Mutating a nanobody against an archaeal ArsR-type domain

The target is an HTH arsR-type domain-containing protein from Archaea: MKHKINISQLKKYDINQKIITALADSESRSILFSIIRKGKTATDLSESLKIPLSSVYKKLSDLEDLALILVEKYMISEKGRRFKTYRSRITKAEIIIKKLEPTLRLYGK

The starting nanobody, numbered sequentially rather than by an antibody scheme, is: QVQLVESVGGLVQPGDSLRLSCAASGPNFSDYPMAWFRQVPGKEREFVSHILLPILFVYADSVEGRFTISRDSAKRTVYLQMNTLAPEDTAAYYCAAAVNRGGLRMLPQDFSSWGQGTLVTVSS

Here is the predicted structure of the unmutated complex.
């Protein structure tokens, strides 16, 4: 358990834990790996992955904050509404747990 | 303020290996995110690899299985082992460091300290 680590050390490792947590979430993984080769909108992802749209927006926001995805391009609908397409910045992830601290290897562009 | 000095690059043949090193000076080097980028004239700097010890290693797809980033904190040095070099690996290679701690960093603007660059040429 991490209760023995002081607060400064927790902040140092916070981003790595957030990435591992995101990769452990099946919906986030489905989103992440479905947009490696071609960008998709939140609506496309919701329909194709059978994930509620509100959940897709939340997952996309979390993934973008971690820099695991980026906005590929902006689109405008015929009604003038702005939409985004998203692409993954990583194509592969390896998590190795041999000790207390896991090793994380990411591959991408 | 961290100062970075890359090793001399070189001219090599396809299939060869080359190891680049980046010696750092300044306070608290061992805690900072470190990366390698490369640049072909007329193009933007391209991400190659990033290391944040003890657990984070990041590679560009184009170098998967061929390049390995590592760090020797006692020598204040970051390394890039480049195996199976090909003409498309020809570029100026830059070592980079971020002065703040944290975050996945794969863009040039994420880094505040840069080496002068070293040329690696892989003949065709």
């Amino acid at each position: 358990m991490k209760h023995k680590i002081n607060i400064s050390q927790l902040k140092k490792y916070d981003i790595n834990q957030k990435i591992i947590t995101a990769l452990a979430d099946s919906e986030s993984r489905s989103i992440l790996f479905s947009i490696i080769r071609k960008g998709k909108t939140a609506t496309d992802l919701s329909e194709s992955l059978k994930i509620p749209l509100s959940s897709v927006y939340k997952k996309l926001s979390d993934l973008e904050d971690l820099a695991l995805i980026l906005v590929e391009k902006y689109m405008i609908s015929e009604k003038g509404r702005r939409f985004k397409t998203y692409r993954s910045r990583i194509t592969k992830a390896e998590i190795i747990i041999k000790k207390l601290e896991p090793t994380l290897r990411l591959y991408g562009k | 303020q961290v100062q970075l000095v890359e090793s001399v690059g070189g001219l090599v043949q396809p299939g060869d290996s080359l190891r680049l090193s980046c010696a750092a000076s300044g306070p608290n080097f061992s805690d900072y995110p470190m990366a390698w980028f490369r640049q072909v004239p007329g193009k933007e700097r391209e991400f190659v690899s990033h290391i944040l010890l003890p657990i984070l290693f990041v590679y560009a797809d184009s170098v998967e299985g061929r390049f390995t980033i590592s760090r020797d904190s006692a020598k204040r040095t970051v390394y890039l082992q480049m195996n199976t070099l090909a003409p498309e690996d020809t570029a100026a290679y830059y070592c980079a460091a971020a002065v703040n701690r944290g975050g996945l960093r794969m863009l040039p603007q994420d880094f505040s300290s840069w080496g002068q660059g070293t040329l690696v040429t892989v003949s065709s």

All structures and outcomes here are computational predictions of the binding interface, not measurements.

The first round makes F57I in the binder's CDR2, and predicted binding is essentially unchanged. Phe57 rests against target Thr103 and Arg105 while its main chain hydrogen-bonds to that of target Leu104 and Leu106, as one β-strand pairs with another. Isoleucine gives up the side-chain contacts but keeps the pairing, which suggests that the backbone matters more here than the ring. The starting design remains the parent.

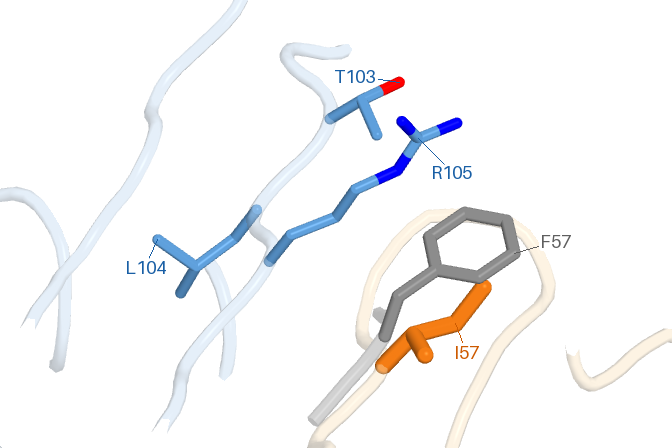
F57I beside target Thr103, Leu104 and Arg105, with the old side chain in gray, the new one in orange and the target's residues in blue. Dashes in these pictures mark polar contacts in a single prediction; the discussion ignores those that don't recur across predictions.

With L107I, in CDR3, the predicted effect is strongly negative. Binder Leu107 only grazes target Arg89, yet the variant cannot be placed on the target with confidence. So slight a contact does not explain the loss; perhaps branching at the β-carbon disturbs the loop's shape. The mutation is dropped.

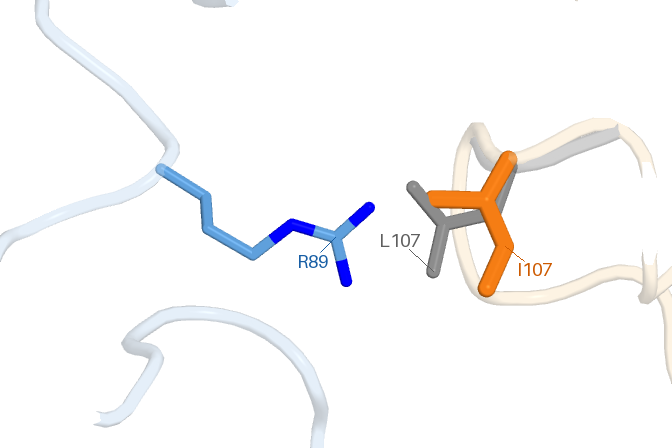
L107I near target Arg89, with the variant laid onto the parent's pose.

Next is Y59P, which comes out far behind in the prediction and is discarded. Binder Tyr59 continues the CDR2 pairing, with main-chain hydrogen bonds to target Leu106 and Gly108, and lies against target Tyr107. With proline, no reliable pose emerges. Proline has no amide hydrogen to donate and restricts the backbone, so it probably breaks the pairing.

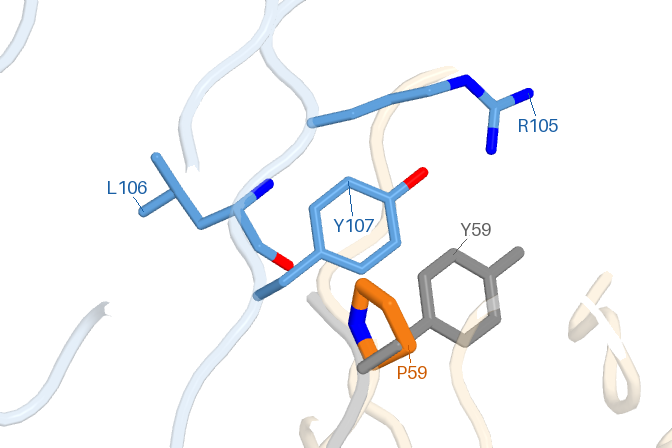
Y59P laid onto the parent's pose, beside target Arg105, Leu106 and Tyr107.

I55N, also in CDR2, gives higher predicted affinity. Binder Ile55 sits among target Asn16, Glu101, Pro102 and Thr103, a largely polar setting for a hydrocarbon. Asparagine trades that packing for hydrogen bonds to target Asn16 and the backbone of Pro102, and keeps the main-chain bond to target Leu104. A small amide seems better matched to this spot, and the variant becomes the parent.

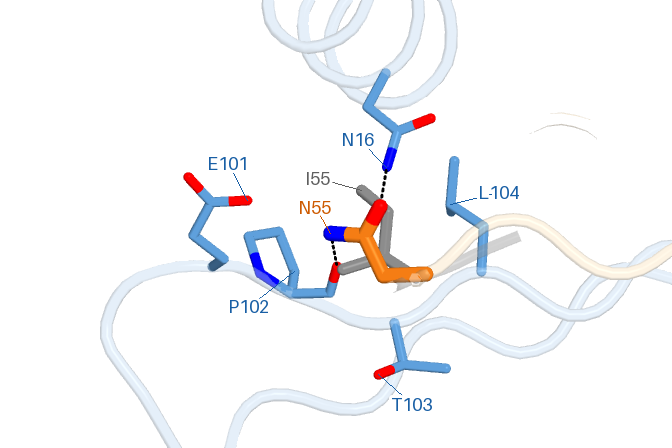
I55N among target Asn16, Glu101, Pro102, Thr103 and Leu104.

Y59S makes no real difference to predicted binding, and the parent stays. Serine retains the backbone bonds to target Leu106 and Gly108 and still touches target Tyr107. The aromatic ring looks dispensable, which supports the idea that proline's problem was the backbone.

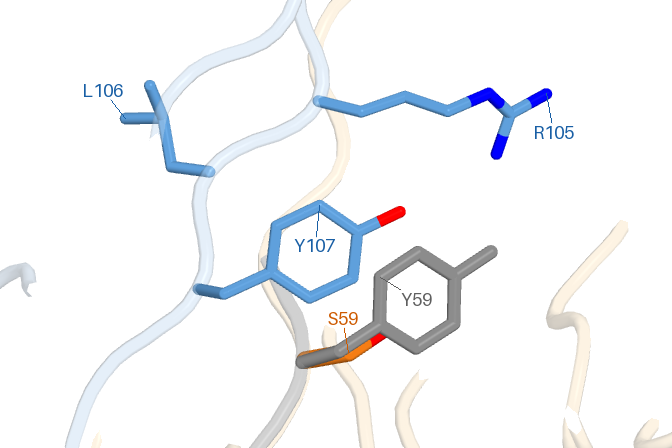
Y59S beside target Arg105, Leu106 and Tyr107.

F57A comes out level with the parent in the prediction and is not kept. Alanine loses the contacts with target Thr103 and Arg105 but holds the main-chain bonds to target Leu104 and Leu106. The pose shifts and binder Tyr59 now meets target Arg105, which may make up for some of the missing ring.

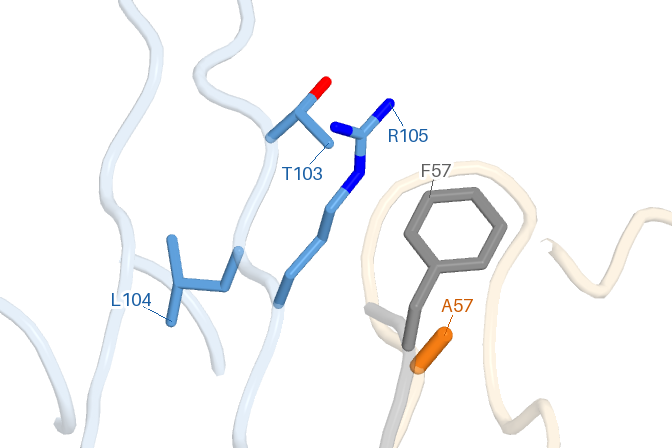
F57A beside target Thr103, Leu104 and Arg105.

For Y59F the predicted effect is neutral. Removing the hydroxyl preserves both the pairing with target Leu106 and Gly108 and the contact with target Tyr107. Tyrosine, serine and phenylalanine all appear to do the same job through the main chain, and the parent keeps its tyrosine.

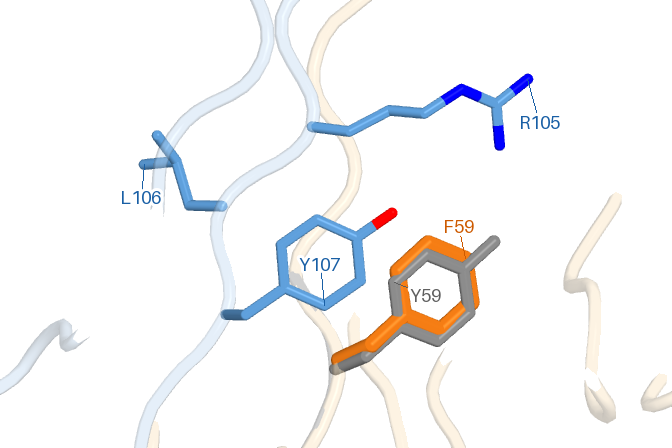
Y59F with target Arg105, Leu106 and Tyr107.

The next round makes R101Y+G103L in CDR3, and predicted binding is stronger. Before, binder Arg101 only brushes target Ser8, and Gly103 scarcely reaches target Ala67. Now the tyrosine lies along target Ile5, Asn6 and Ile7, and the leucine meets Ile15 and Leu66 on the target's helices. Covering this mostly hydrophobic surface plausibly explains the gain, as might removing a positive charge near the lysine-rich N-terminus. Neither mutation can be credited alone, and both pass into the new parent.

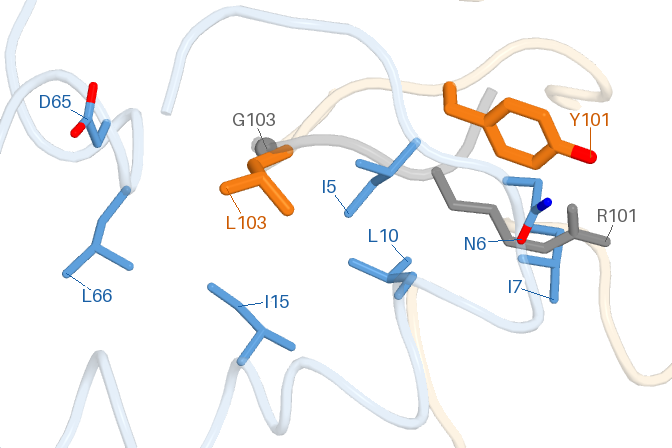
R101Y+G103L with target Ile5, Asn6, Ile7, Leu10, Ile15, Asp65 and Leu66.

F57R lowers predicted affinity and is set aside. The backbone bonds to target Leu104 and Leu106 survive, while the contacts with target Thr103 and Arg105 go. Isoleucine and alanine lost those same contacts at no apparent cost, so the likelier cause is a positive charge placed beside target Arg105.

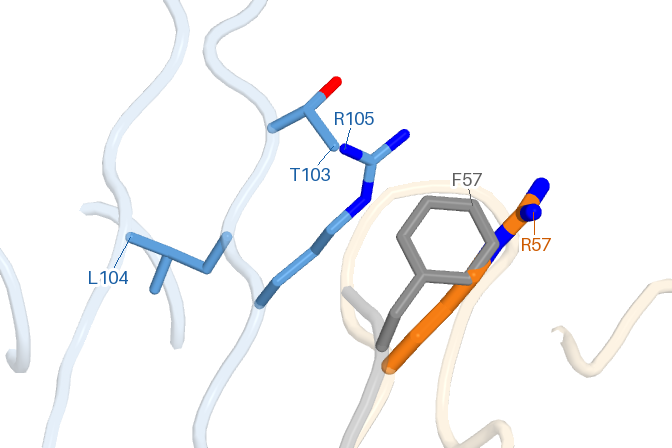
F57R next to target Thr103, Leu104 and Arg105.

With N55F, predicted binding is weaker. In the current parent, binder Asn55 bonds through its backbone to target Asn16 and Leu104. Phenylalanine keeps those bonds and adds contact with target Glu101, while binder Leu103 picks up target Ala67. No lost contact accounts for the result, but a ring against a carboxylate is a poor match, and isoleucine also did less well in this polar spot. Asparagine stays.

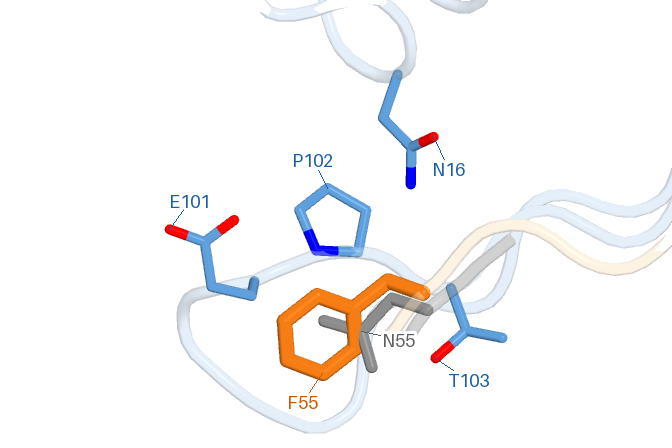
N55F among target Asn16, Glu101, Pro102 and Thr103.

The pair F57W+L104R has a large negative predicted effect. In the parent, binder Phe57 lies on the paired strand, and binder Leu104 in CDR3 nestles against target Ala67, Leu68 and Leu106, with a backbone hydrogen bond to target Arg89. The variant has no dependable pose. A charge on that hydrophobic patch, extra bulk on the strand, or both could be responsible, and neither mutation is retained.

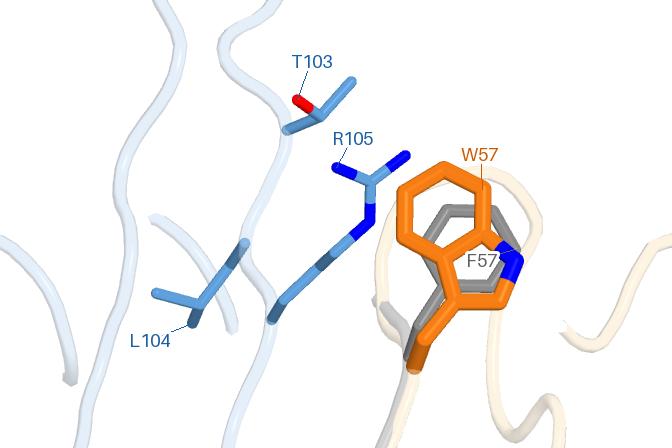
The F57W mutation of this pair, with target Thr103, Leu104 and Arg105.

N55T+L104K comes out behind in the prediction. Threonine keeps the backbone bonds at binder position 55, adds a side-chain hydrogen bond to target Asn16 and touches target Glu101. Lysine, however, leaves the hydrophobic patch and only skims target Ala67 and Arg89. Binder Met106 also loses target Gly108, and any relief from binder Glu64 no longer lying near the like-charged target Glu94 is not enough. The contacts point toward the lysine, though the pair cannot be separated. The parent is unchanged.

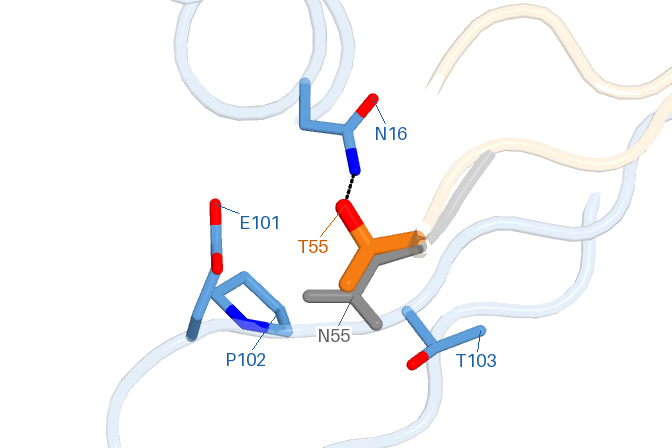
The N55T mutation of this pair, with target Asn16, Glu101, Pro102 and Thr103.

For L53N, in CDR2, the predicted effect is positive. Binder Leu53 makes only glancing contact with target Lys11, Ile15 and Asn16. Asparagine hydrogen-bonds to the backbone of target Lys12 and to Asn16, and leans on target Tyr13. Its neighbors adjust: binder Pro54 meets target Tyr13, Leu56 meets target Asn16 and Tyr101 meets target Lys12, although binder Asn55 gives up its backbone bond to Asn16. The amide appears to seat the loop against this helix, using polar groups that leucine could not satisfy. This variant is the new parent.

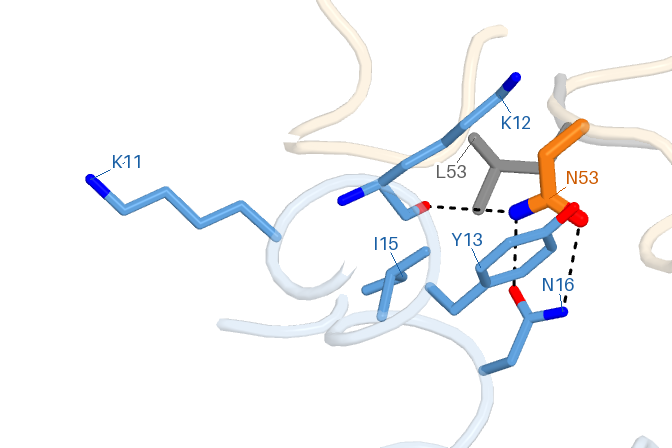
L53N with target Lys11, Lys12, Tyr13, Ile15 and Asn16.

L104R on its own weakens predicted binding and is not taken forward. Binder Leu104 sits against target Ala67 and Leu106, whereas arginine hardly reaches target Ala67 and Arg89. Binder Leu103 gains target Leu66, but Asn53 and Pro54 lose target Tyr13, and Met106 loses target Gly108. As with lysine, a positive side chain seems ill suited to a nonpolar patch bordered by Arg89. The loss is milder than with F57W+L104R, hinting that tryptophan contributed there, though the parents differ.

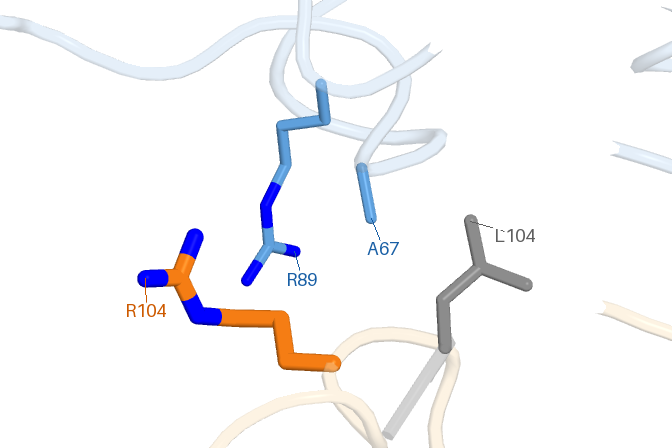
L104R near target Ala67 and Arg89, with the parent laid onto the new pose.

L103I leaves predicted affinity about where it was. In this parent, binder Leu103 has only a faint contact with target Asp65, and isoleucine has an equally faint one with target Ile15. Neither is tightly enclosed, which may be why the two shapes are interchangeable. Leucine remains.

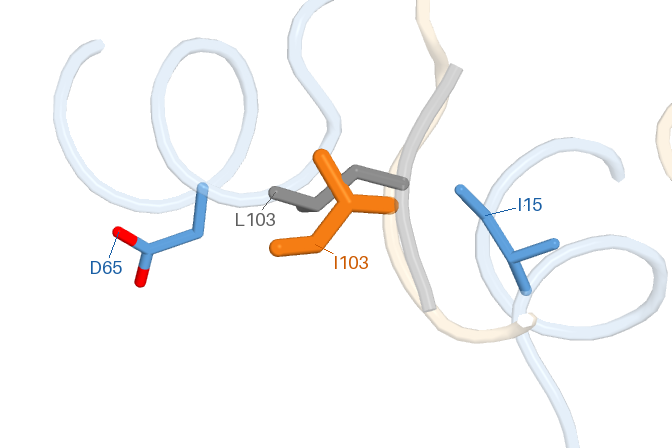
L103I near target Ile15 and Asp65.

With F57P+M106Q, predicted binding is much weaker, and the pair is rejected. The parent's Phe57 pairs with target Leu104 and Leu106, and its Met106 in CDR3 lies across target Arg89, Gly108 and Lys109. The variant yields no trustworthy pose. By analogy with Y59P, proline in the paired strand is the obvious suspect, but a cost from the more polar glutamine cannot be excluded.

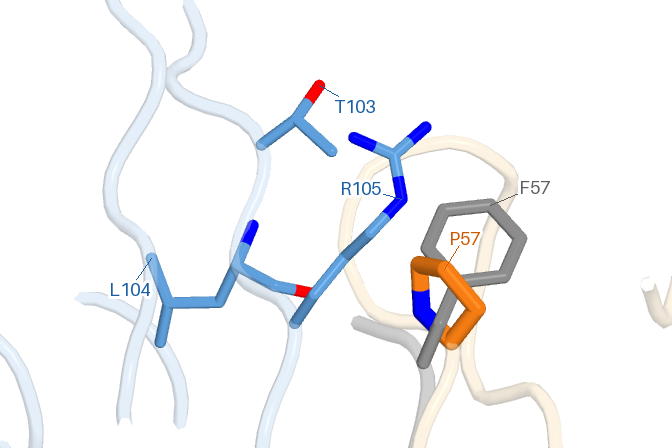
The F57P mutation of this pair, laid onto the parent's pose beside target Thr103, Leu104 and Arg105.

G102D+L104W runs about even with the parent in the prediction. Binder Gly102 just brushes target Ile15, and aspartate finds no lasting partner. Tryptophan keeps target Ala67 and exchanges target Leu106 for Arg89, while binder Asn53 and Pro54 lose target Tyr13 and Tyr101 loses target Lys12. A large uncharged side chain therefore seems tolerable at binder position 104, at least alongside the aspartate. The parent stands.

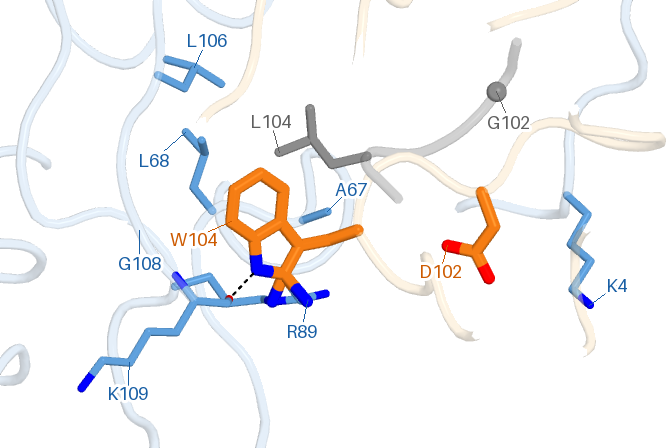
G102D+L104W with target Lys4, Ala67, Leu68, Arg89, Leu106, Gly108 and Lys109.

Y101L has little predicted effect and is not adopted. Binder Tyr101 rests on target Lys12, and leucine makes no persistent contact with the target. That contact apparently adds little, so the earlier gain from R101Y+G103L may owe more to losing the arginine or to filling position 103 than to the ring itself.

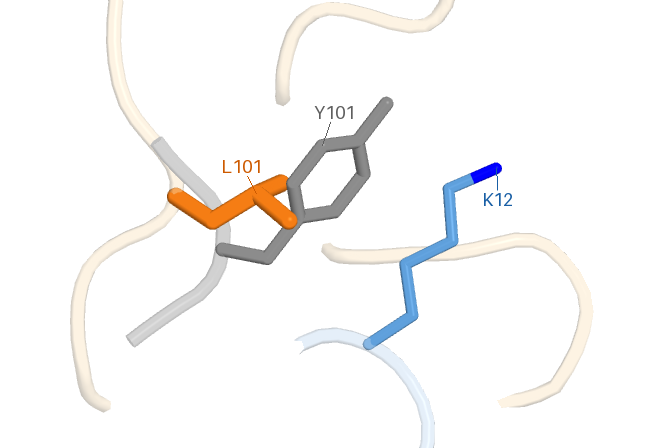
Y101L near target Lys12.

With L107Y, predicted binding is much the same, so the parent is retained. The binder's tyrosine settles against target Arg89, which leucine only grazed, without a clear benefit. Since this larger residue is accepted, the trouble with isoleucine here more likely came from its branching than from a lack of room.

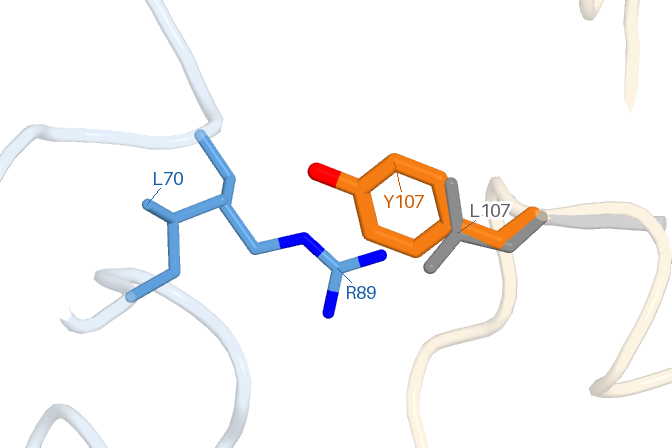
L107Y beside target Leu70 and Arg89.

The best design overall carries L53N+I55N+R101Y+G103L. Its predicted binding is far stronger than that of the start, and its interface is modelled with confidence: QVQLVESVGGLVQPGDSLRLSCAASGPNFSDYPMAWFRQVPGKEREFVSHILNPNLFVYADSVEGRFTISRDSAKRTVYLQMNTLAPEDTAAYYCAAAVNYGLLRMLPQDFSSWGQGTLVTVSS

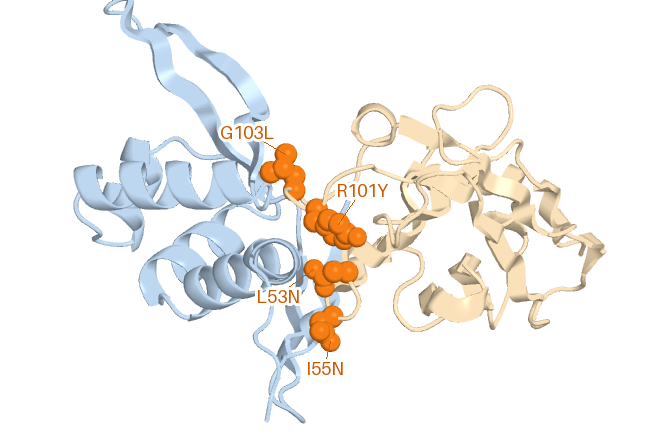
The whole final complex, with the target in pale blue, the binder in pale orange and the side chains that differ from the start as orange spheres.

Against this target, the predictions favor a binder that pairs its backbone with the strand from target Leu104 to Gly108. Binder positions 55, 57 and 59 carry that pairing, with Leu56 and Val58 against target Leu106. Framework Asp61 bonds to target Thr91 and Gly108, and Glu64 forms a salt bridge with target Lys92, though these supporting residues were never varied. Position 57 accepts phenylalanine, isoleucine or alanine, and position 59 tyrosine, phenylalanine or serine. Near target Lys12, Tyr13 and Asn16, the predictions prefer asparagine to hydrophobic residues at binder positions 53 and 55.

In CDR3 they favor an uncharged, hydrophobic face: tyrosine or leucine at 101, leucine or isoleucine at 103, and leucine at 104 against target Ala67 and Leu106, with binder Met106 lying by the end of the target's strand. They disfavor proline in the paired strand, isoleucine at binder position 107, and positive charge at binder positions 57 and 104, where target Arg105 and Arg89 are close by.